An antibody Fv against a KTSC domain-containing protein

The target is a KTSC domain-containing protein from Enterococcus.

Target sequence: MRMTPVKSSFLSAFGYDRDSKELCVVFPSGAYTHSGVPQNIYEGLSTAQSKDFFYRRHIAQYPIRKEN

Starting Fv, with its heavy and light chains each numbered sequentially: VH: QVQLQQSGTELVMPGASVKMSCKASGYTFTDYFIHWVKQRPGQGLEWIGSIYAGNGDISHNEKFKGKATLTVDESSSTAYMQLSSLTSEDSAVYFCSRSERDTLVLDYWGQGTSVTVSS VL: DIVLTQSPAILSVSPGERVSFSCRASQNIIMFLHWYQQRTNESPRLIIKYISKLESGIPSRFSGSGSGTDFTLSINSVESEDIADYYCQQDSQFPFTFGGGTKLELK

Modelled complex:
């Protein structure tokens, strides 16, 4: 999974695995993975002007686990 | 200095509408969200919705969809909330607050607008 | 909707005492937990963001801790100016929600 850095956000990086439909997000508190995330939702995050707003509106409700 | 100046007290009849304002100063209005929060007397806080002043994007609490209409006027750096079809349940203090585009933390609050719906 | 449960409803203390406020979330909210102070007849004021980050201008006697679903606000030596209602709030997802509040009062 390739990680994309994010500036000016508490979301410091994110990445997506198209085959598993898993979206990894990195916050100051650690890395988290959402499962069942459609590719178009990931693409929306990639282009969002406010990634924090997009995450809360469209991604936060998908099942989540903390990595390590 | 950051300031959110809200419009004055409203005494209104049931069934009417009220439109209140939140005038921002001391910062770049279009870089921030404006949030609206309801507080009934002796009760806690309830989020109504948010609007991004830069492009007008809105998120509503479903409980207030149809009740509250959020708008912004960039030229006056002012956010508005209109409450429609007022009932006694709408009697409350309504706060505006802001957050940066990159975070959604409510870092400054207006002084509140008190709305009293008679009867 | 994410429910935030604050306890106790009322804390009665003497100046100089240490106090702790509890906030429990109905599901994991990551680090998206903030604390607000509201004095009588005033608007809420942000005191702590992201669990433990003290907002600029807030006295260092305030601190926050916790993770996931269980969060704590602490005042290590209460002063009379700290008498207020305290609310936790989450913005991990919409709708944003607040806890029911804890009232801090003087004995």
């Amino acid at each position: 999974m390739r990680m994309t850095p994010v500036k000016s956000s508490f979301l410091s990086a994110f990445g997506y695995d198209r085959d598993s439909k898993e979206l990894c997000v990195v916050f100051p508190s650690g890395a988290y993975t959402h499962s069942g995330v459609p590719q178009n939702i990931y693409e929306g995050l990639s282009t969002a002007q406010s990634k924090d707003f997009f995450y809360r509106r469209h991604i936060a409700q998908y099942p989540i686990r903390k990595e390590n | 200095q950051v300031q959110l100046q809200q419009s004055g007290t409203e005494l209104v009849m049931p069934g009417a509408s009220v439109k209140m304002s939140c005038k921002a100063s001391g910062y770049t209005f279009t870089d921030y969200f404006i949030h609206w929060v309801k507080q009934r007397p002796g009760q806690g806080l309830e989020w109504i919705g948010s609007i991004y002043a830069g492009n007008g994007d809105i998120s509503h609490n479903e409980k207030f969809k149809g009740k509250a209409t959020l708008t912004v006027d960039e030229s006056s750096s002012t956010a508005y909330m209109q409450l429609s079809s007022l009932t006694s349940e709408d009697s409350a203090v309504y706060f505006c607050s802001r957050s940066e585009r990159d975070t959604l933390v409510l870092d400054y609050w207006g002084q509140g607008t008190s709305v009293t719906v008679s009867s | 909707d994410i429910v935030l449960t604050q306890s106790p409803a009322i804390l009665s203390v003497s100046p100089g005492e240490r106090v702790s406020f509890s906030c429990r979330a109905s599901q994991n909210i990551i680090m998206f937990l903030h604390w607000y102070q509201q004095r009588t007849n005033e608007s809420p004021r942000l005191i702590i963001k992201y669990i433990s980050k003290l907002e600029s201008g807030i006295p260092s006697r305030f601190s926050g801790s916790g993770s996931g679903t269980d969060f704590t606000l602490s005042i290590n030596s209460v002063e009379s100016e700290d008498i207020a209602d305290y609310y936790c709030q989450q913005d991990s997802q919409f709708p944003f929600t607040f806890g029911g509040g804890t009232k801090l009062e003087l004995k």

All structures and binding outcomes here are computed predictions, not measurements.

The first design carries light F32L/Q93N/F94K. In the starting Fv, light Phe32 rests against target Phe27 and Arg56, light Phe94 meets target Phe53, Arg56 and Arg57, and light Gln93 grazes target Arg56, Ala60 and Gln61. Introducing these mutations lowers predicted affinity, and the starting Fv remains the incumbent. No reliable pose emerges; removing aromatic rings around target Arg56 is a plausible cause, but no mutation can be singled out.

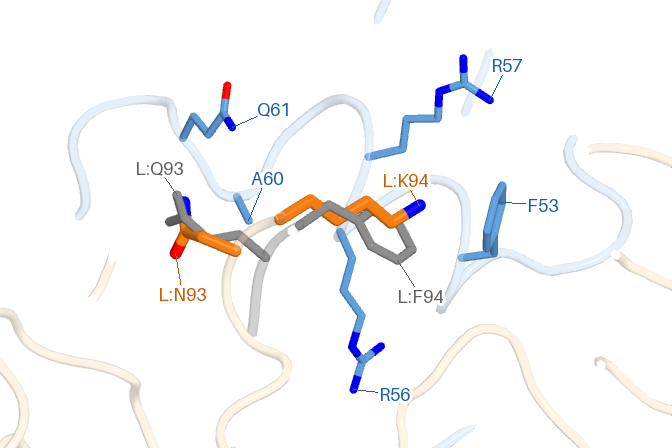
Light F94K and Q93N laid onto the earlier pose, with old side chains gray, new ones orange, and target Phe53, Arg56, Arg57, Ala60 and Gln61 blue. These views use one predicted model apiece and draw its polar contacts as dashes; the text follows the consensus of the predictions, so the two can differ.

Light F32Y/F94Y/F96G adds hydroxyls to those same rings and removes the side chain of light Phe96, which brushes target Arg56. If the binder undergoes these mutations, its complex is expected to form less readily. The pose is again uncertain, so the cost could lie in burying polar groups or in loosening the loop with glycine.

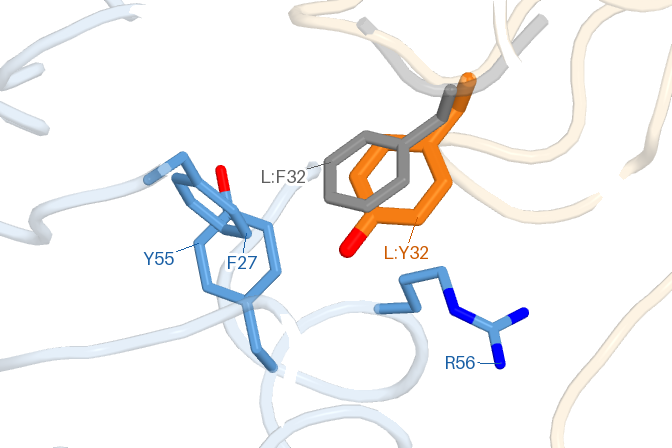
Light F32Y beside target Phe27, Tyr55 and Arg56.

Light F32I alone replaces the ring lying against target Phe27 and Arg56. The change is roughly neutral for predicted binding and is not kept. The isoleucine leans on target Phe10 instead, and light Tyr50 gains a hydrogen bond to target Ser9, which may offset the lost contacts.

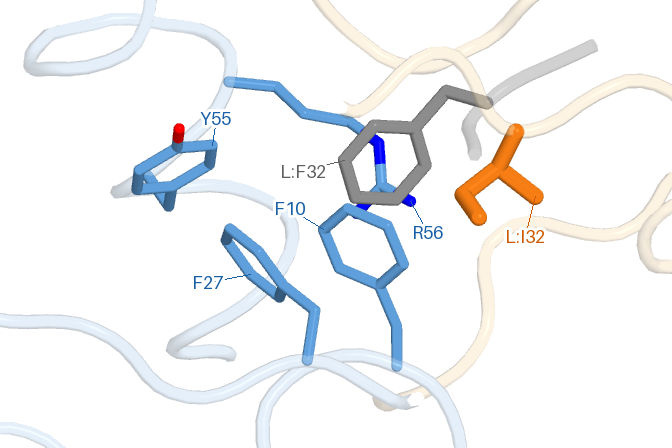
Light F32I among target Phe10, Phe27, Tyr55 and Arg56.

Light F94V shrinks the side chain that meets target Phe53, Arg56 and Arg57. It is expected to leave the complex about as stable, and the incumbent stands. Valine gives up the ring's packing, but a main-chain hydrogen bond with target Arg56 perhaps compensates.

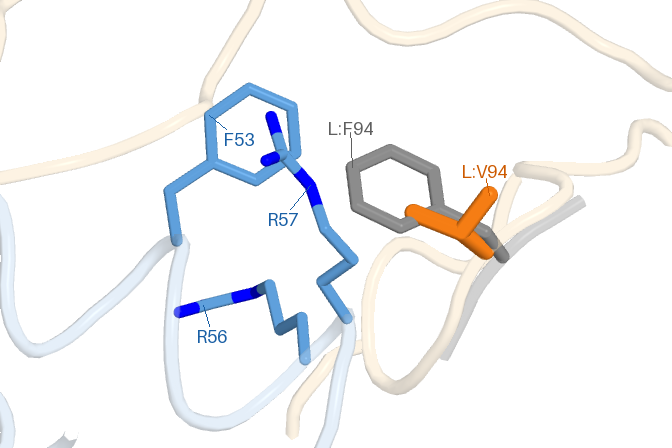
Light F94V near target Phe53, Arg56 and Arg57.

Heavy S59I alters a small polar residue in CDR-H2 that touches target Phe53. There is reason to expect much stronger binding, and this design becomes the incumbent. Isoleucine reaches both Phe53 and Arg57 on the target helix, probably covering the ring and the arginine's aliphatic stem better than serine can. CDR-H3 contacts shift too: heavy Asp102 hydrogen-bonds to target Ser50 and Arg56, and heavy Thr103 meets target Phe10. Meanwhile heavy Arg101 leaves target Ser50, and light Asp91 loses its backbone hydrogen bond to target Arg56.

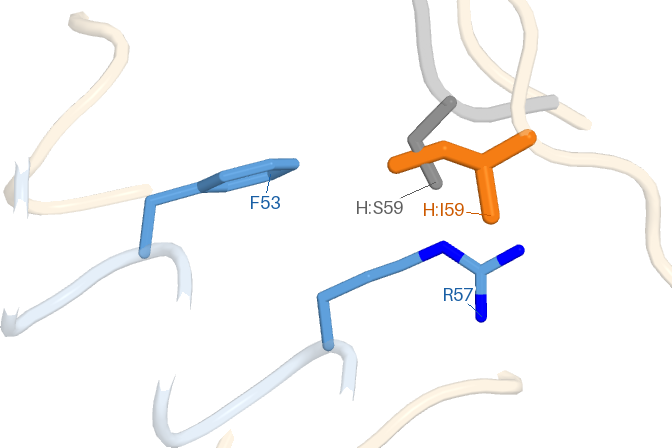
Heavy S59I beside target Phe53 and Arg57.

The next design joins heavy R101I with light F32I/Y50L. Heavy Arg101 now lies against target Phe53, light Phe32 against target Phe10, Phe27 and Arg56, and light Tyr50 against target Phe10. Introducing the set sharply lowers predicted affinity. The Fv cannot be placed with confidence. Light F32I was tolerated earlier with Tyr50 present, so losing both rings near target Phe10 may be too much, though the heavy-chain mutation could also contribute.

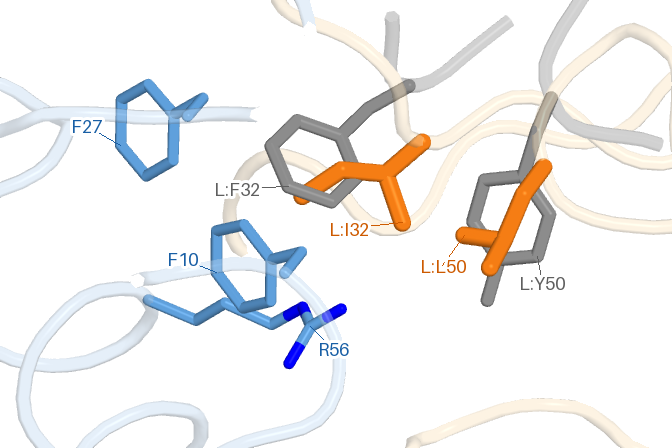
Light F32I and Y50L with target Phe10, Phe27 and Arg56.

Light Q27M/D91S changes a CDR-L1 glutamine with no lasting target contact and a CDR-L3 aspartate that forms a salt bridge with target Arg56. With these mutations, the complex is predicted to form more readily, and both are carried forward. The methionine only grazes target Ala60 and Ile64, the serine only grazes target Arg56, and light Met31 loses contact with target Phe27. These contacts do not explain the gain; possibly the salt bridge never repaid the cost of desolvating the aspartate.

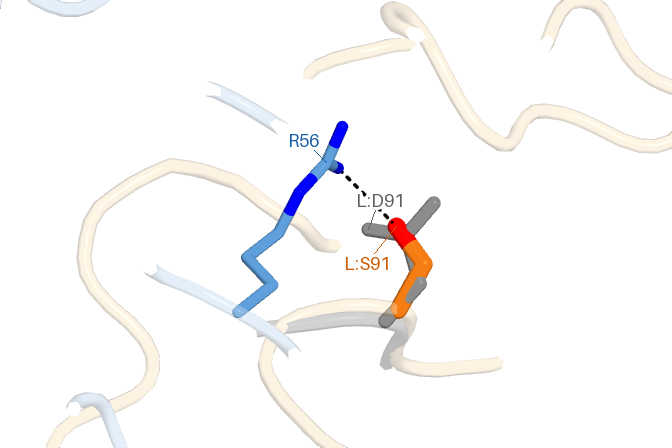
Light D91S beside target Arg56.

Heavy D102L replaces the CDR-H3 aspartate that hydrogen-bonds to target Ser50 through its side chain and to target Arg56 through its backbone. The change badly hurts modelled binding. No dependable pose remains. Leucine is similar in size but its side chain cannot accept a hydrogen bond, which suggests that this site needs a polar partner.

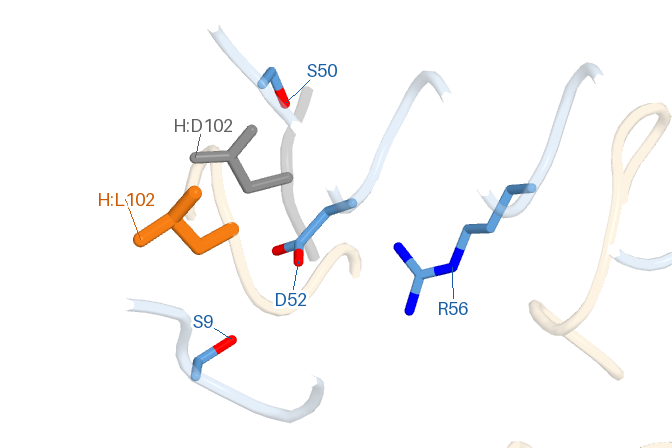
Heavy D102L among target Ser9, Ser50, Asp52 and Arg56.

Light S92M lengthens a CDR-L3 residue in marginal contact with target Arg56 and Ala60. It is expected to strengthen the complex and joins the incumbent. Methionine settles against target Ala60, as does light Gln93, and light Met31 regains target Phe27. The flexible nonpolar chain probably fills space that serine leaves open.

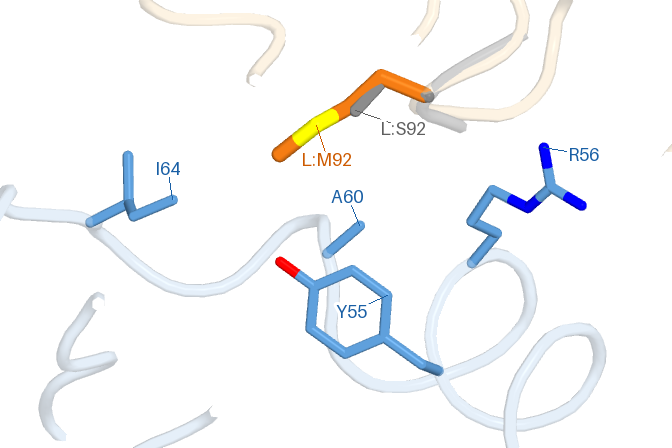
Light S92M with target Tyr55, Arg56, Ala60 and Ile64.

Heavy R101L/D102E comes with light Q93N. Heavy Arg101 touches target Phe53, heavy Asp102 bonds to target Ser50 and Arg56, and light Gln93 lies against target Ala60 and Gln61, hydrogen-bonding to the alanine's backbone. There is reason to expect binding neither stronger nor weaker, so the incumbent stays. Leucine keeps the contact with the ring, and glutamate keeps both hydrogen bonds, although it approaches the like charge of target Asp52. Asparagine retains only the packing with target Ala60, and light Met31 loses target Phe27. The preserved CDR-H3 contacts may be why these drawbacks matter little.

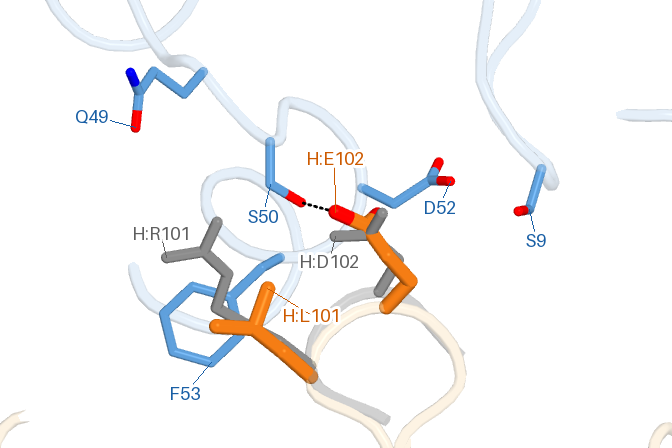
Heavy D102E and R101L near target Ser50, Asp52 and Phe53.

Heavy A53P places proline at a CDR-H2 position with no persistent target contact. Introducing it keeps predicted affinity about level, and the incumbent is unchanged. Proline makes no steady contact either, and the loop apparently tolerates its rigidity.

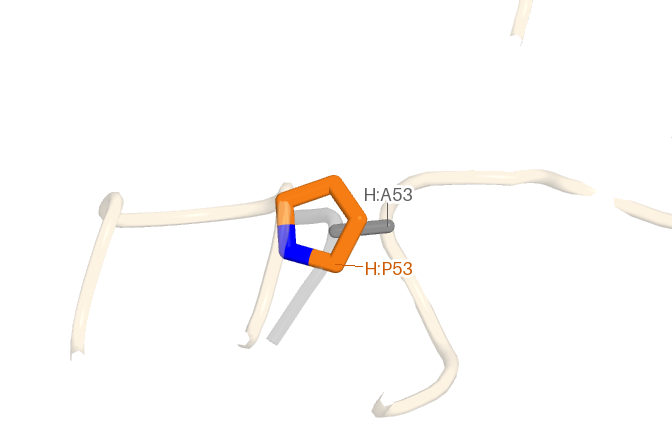
Heavy A53P, with no target residue near enough to draw.

Heavy D102T is paired with light I30V. The aspartate bonds to target Ser50 and Arg56, while the isoleucine sits among target Phe27, Tyr32, Tyr55 and Ile64. If the binder undergoes both mutations, its complex is predicted to form far less readily. Threonine loses both hydrogen bonds and merely skims the surface, and valine keeps only target Phe27 and Tyr32. Each replacement seems to lack the necessary reach, though their shares of the loss cannot be separated.

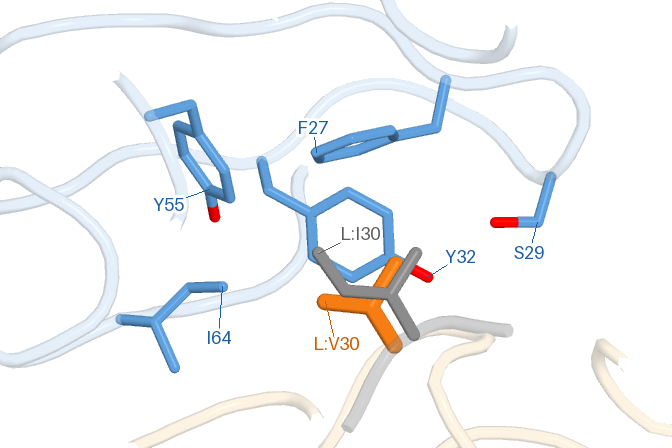
Light I30V among target Phe27, Tyr32, Tyr55 and Ile64.

Heavy A53P returns alongside light M27N/Y50H. Heavy Ala53 has no steady partner, light Met27 brushes target Ile64, and light Tyr50 rests on target Phe10. The combined change helps predicted binding, and this design becomes the incumbent. The new residues make much the same contacts as the old, while light Met31 loses target Phe27 and light Gln93 loses its hold on target Ala60. The contacts thus leave the gain unexplained. Proline alone was neutral, which points to the light-chain mutations or to a joint effect.

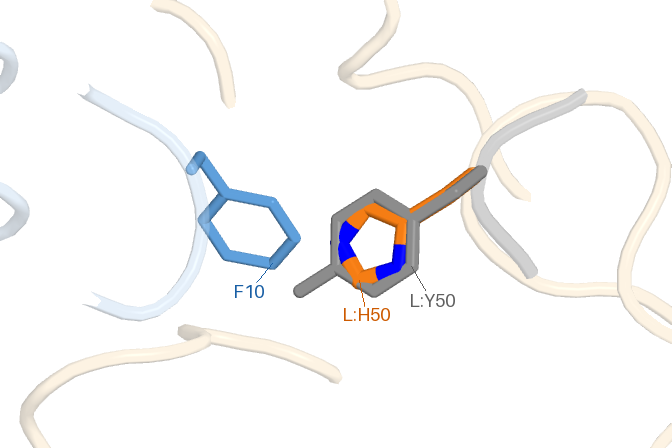
Light Y50H beside target Phe10.

Light N28G/F32L/F94L alters an asparagine that skims target Tyr32 and Ile64, along with the two rings that flank target Arg56 and between them touch target Phe10, Phe27, Phe53 and Arg57. These mutations are expected to weaken the complex greatly. No trustworthy pose is found. Each ring was replaceable singly in the starting Fv, so their joint loss may be responsible, as may the added flexibility of glycine.

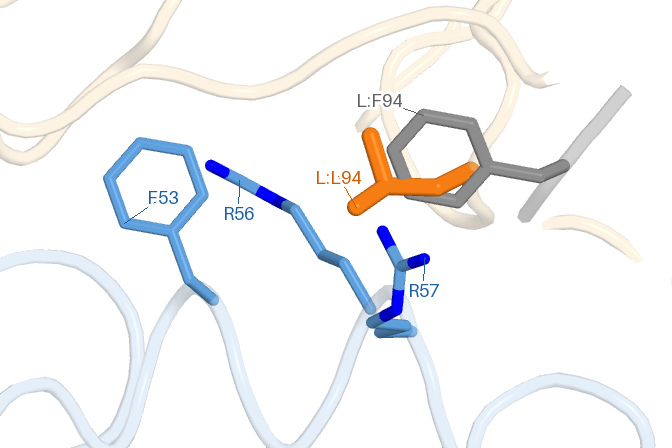
Light F94L near target Phe53, Arg56 and Arg57.

Heavy R101V shortens and neutralizes the arginine lying against target Phe53. There is reason to expect essentially unchanged binding, and the mutation is not adopted. Valine still touches that ring, as leucine did, suggesting that nonpolar contact matters here more than charge.

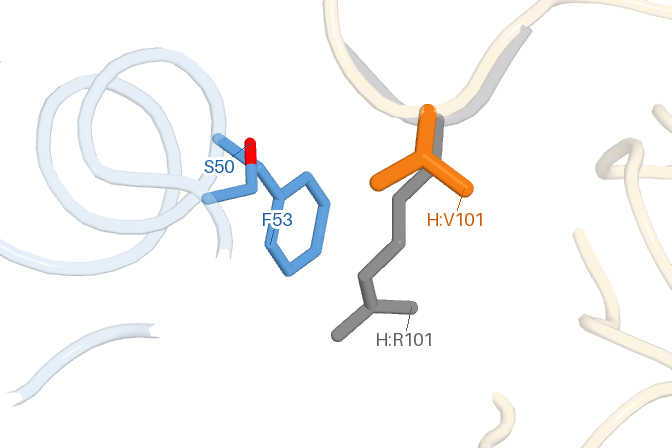
Heavy R101V with target Ser50 and Phe53.

The best design overall carries heavy A53P/S59I and light Q27N/Y50H/D91S/S92M. Its interface is modelled with confidence, and it is predicted to bind far better than the starting Fv.

Final sequence: VH: QVQLQQSGTELVMPGASVKMSCKASGYTFTDYFIHWVKQRPGQGLEWIGSIYPGNGDIIHNEKFKGKATLTVDESSSTAYMQLSSLTSEDSAVYFCSRSERDTLVLDYWGQGTSVTVSS VL: DIVLTQSPAILSVSPGERVSFSCRASNNIIMFLHWYQQRTNESPRLIIKHISKLESGIPSRFSGSGSGTDFTLSINSVESEDIADYYCQQSMQFPFTFGGGTKLELK

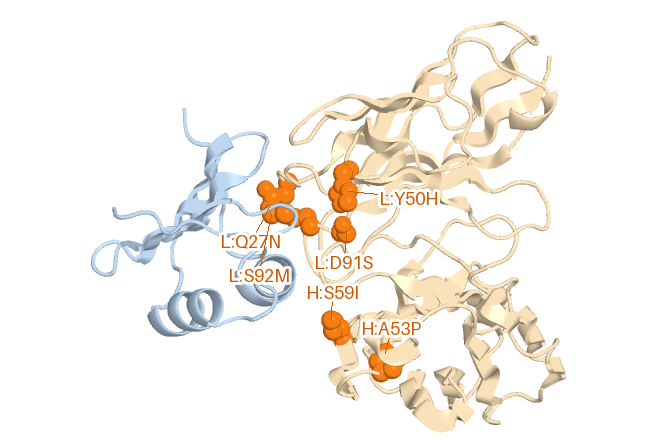
The final complex, with the target pale blue, the binder pale orange and side chains that differ from the start as orange spheres.

The predictions favor a binder that covers this target's aromatic surface with nonpolar side chains. Isoleucine at heavy 59, against target Phe53 and Arg57, gives the clearest gain, with heavy Phe33 and Leu104 sharing the same target ring. Methionine at light 92 extends the cover to target Tyr55 and Ala60, and light Ile30 spans target Phe27, Tyr32, Tyr55 and Ile64. Light 50 meets target Phe10 as either histidine or tyrosine, while heavy 101 accepts arginine or an aliphatic residue.

Among polar contacts, the predictions favor a carboxylate at heavy 102 that reaches target Ser50. Target Arg56 appears to need no salt bridge from light 91, where serine serves; it is held instead by backbone hydrogen bonds and by packing from heavy Leu104, light Phe32 and light Phe94. The changes to avoid are removing the carboxylate at heavy 102 and replacing several light-chain aromatic residues at once, since every design that does either is predicted to bind worse.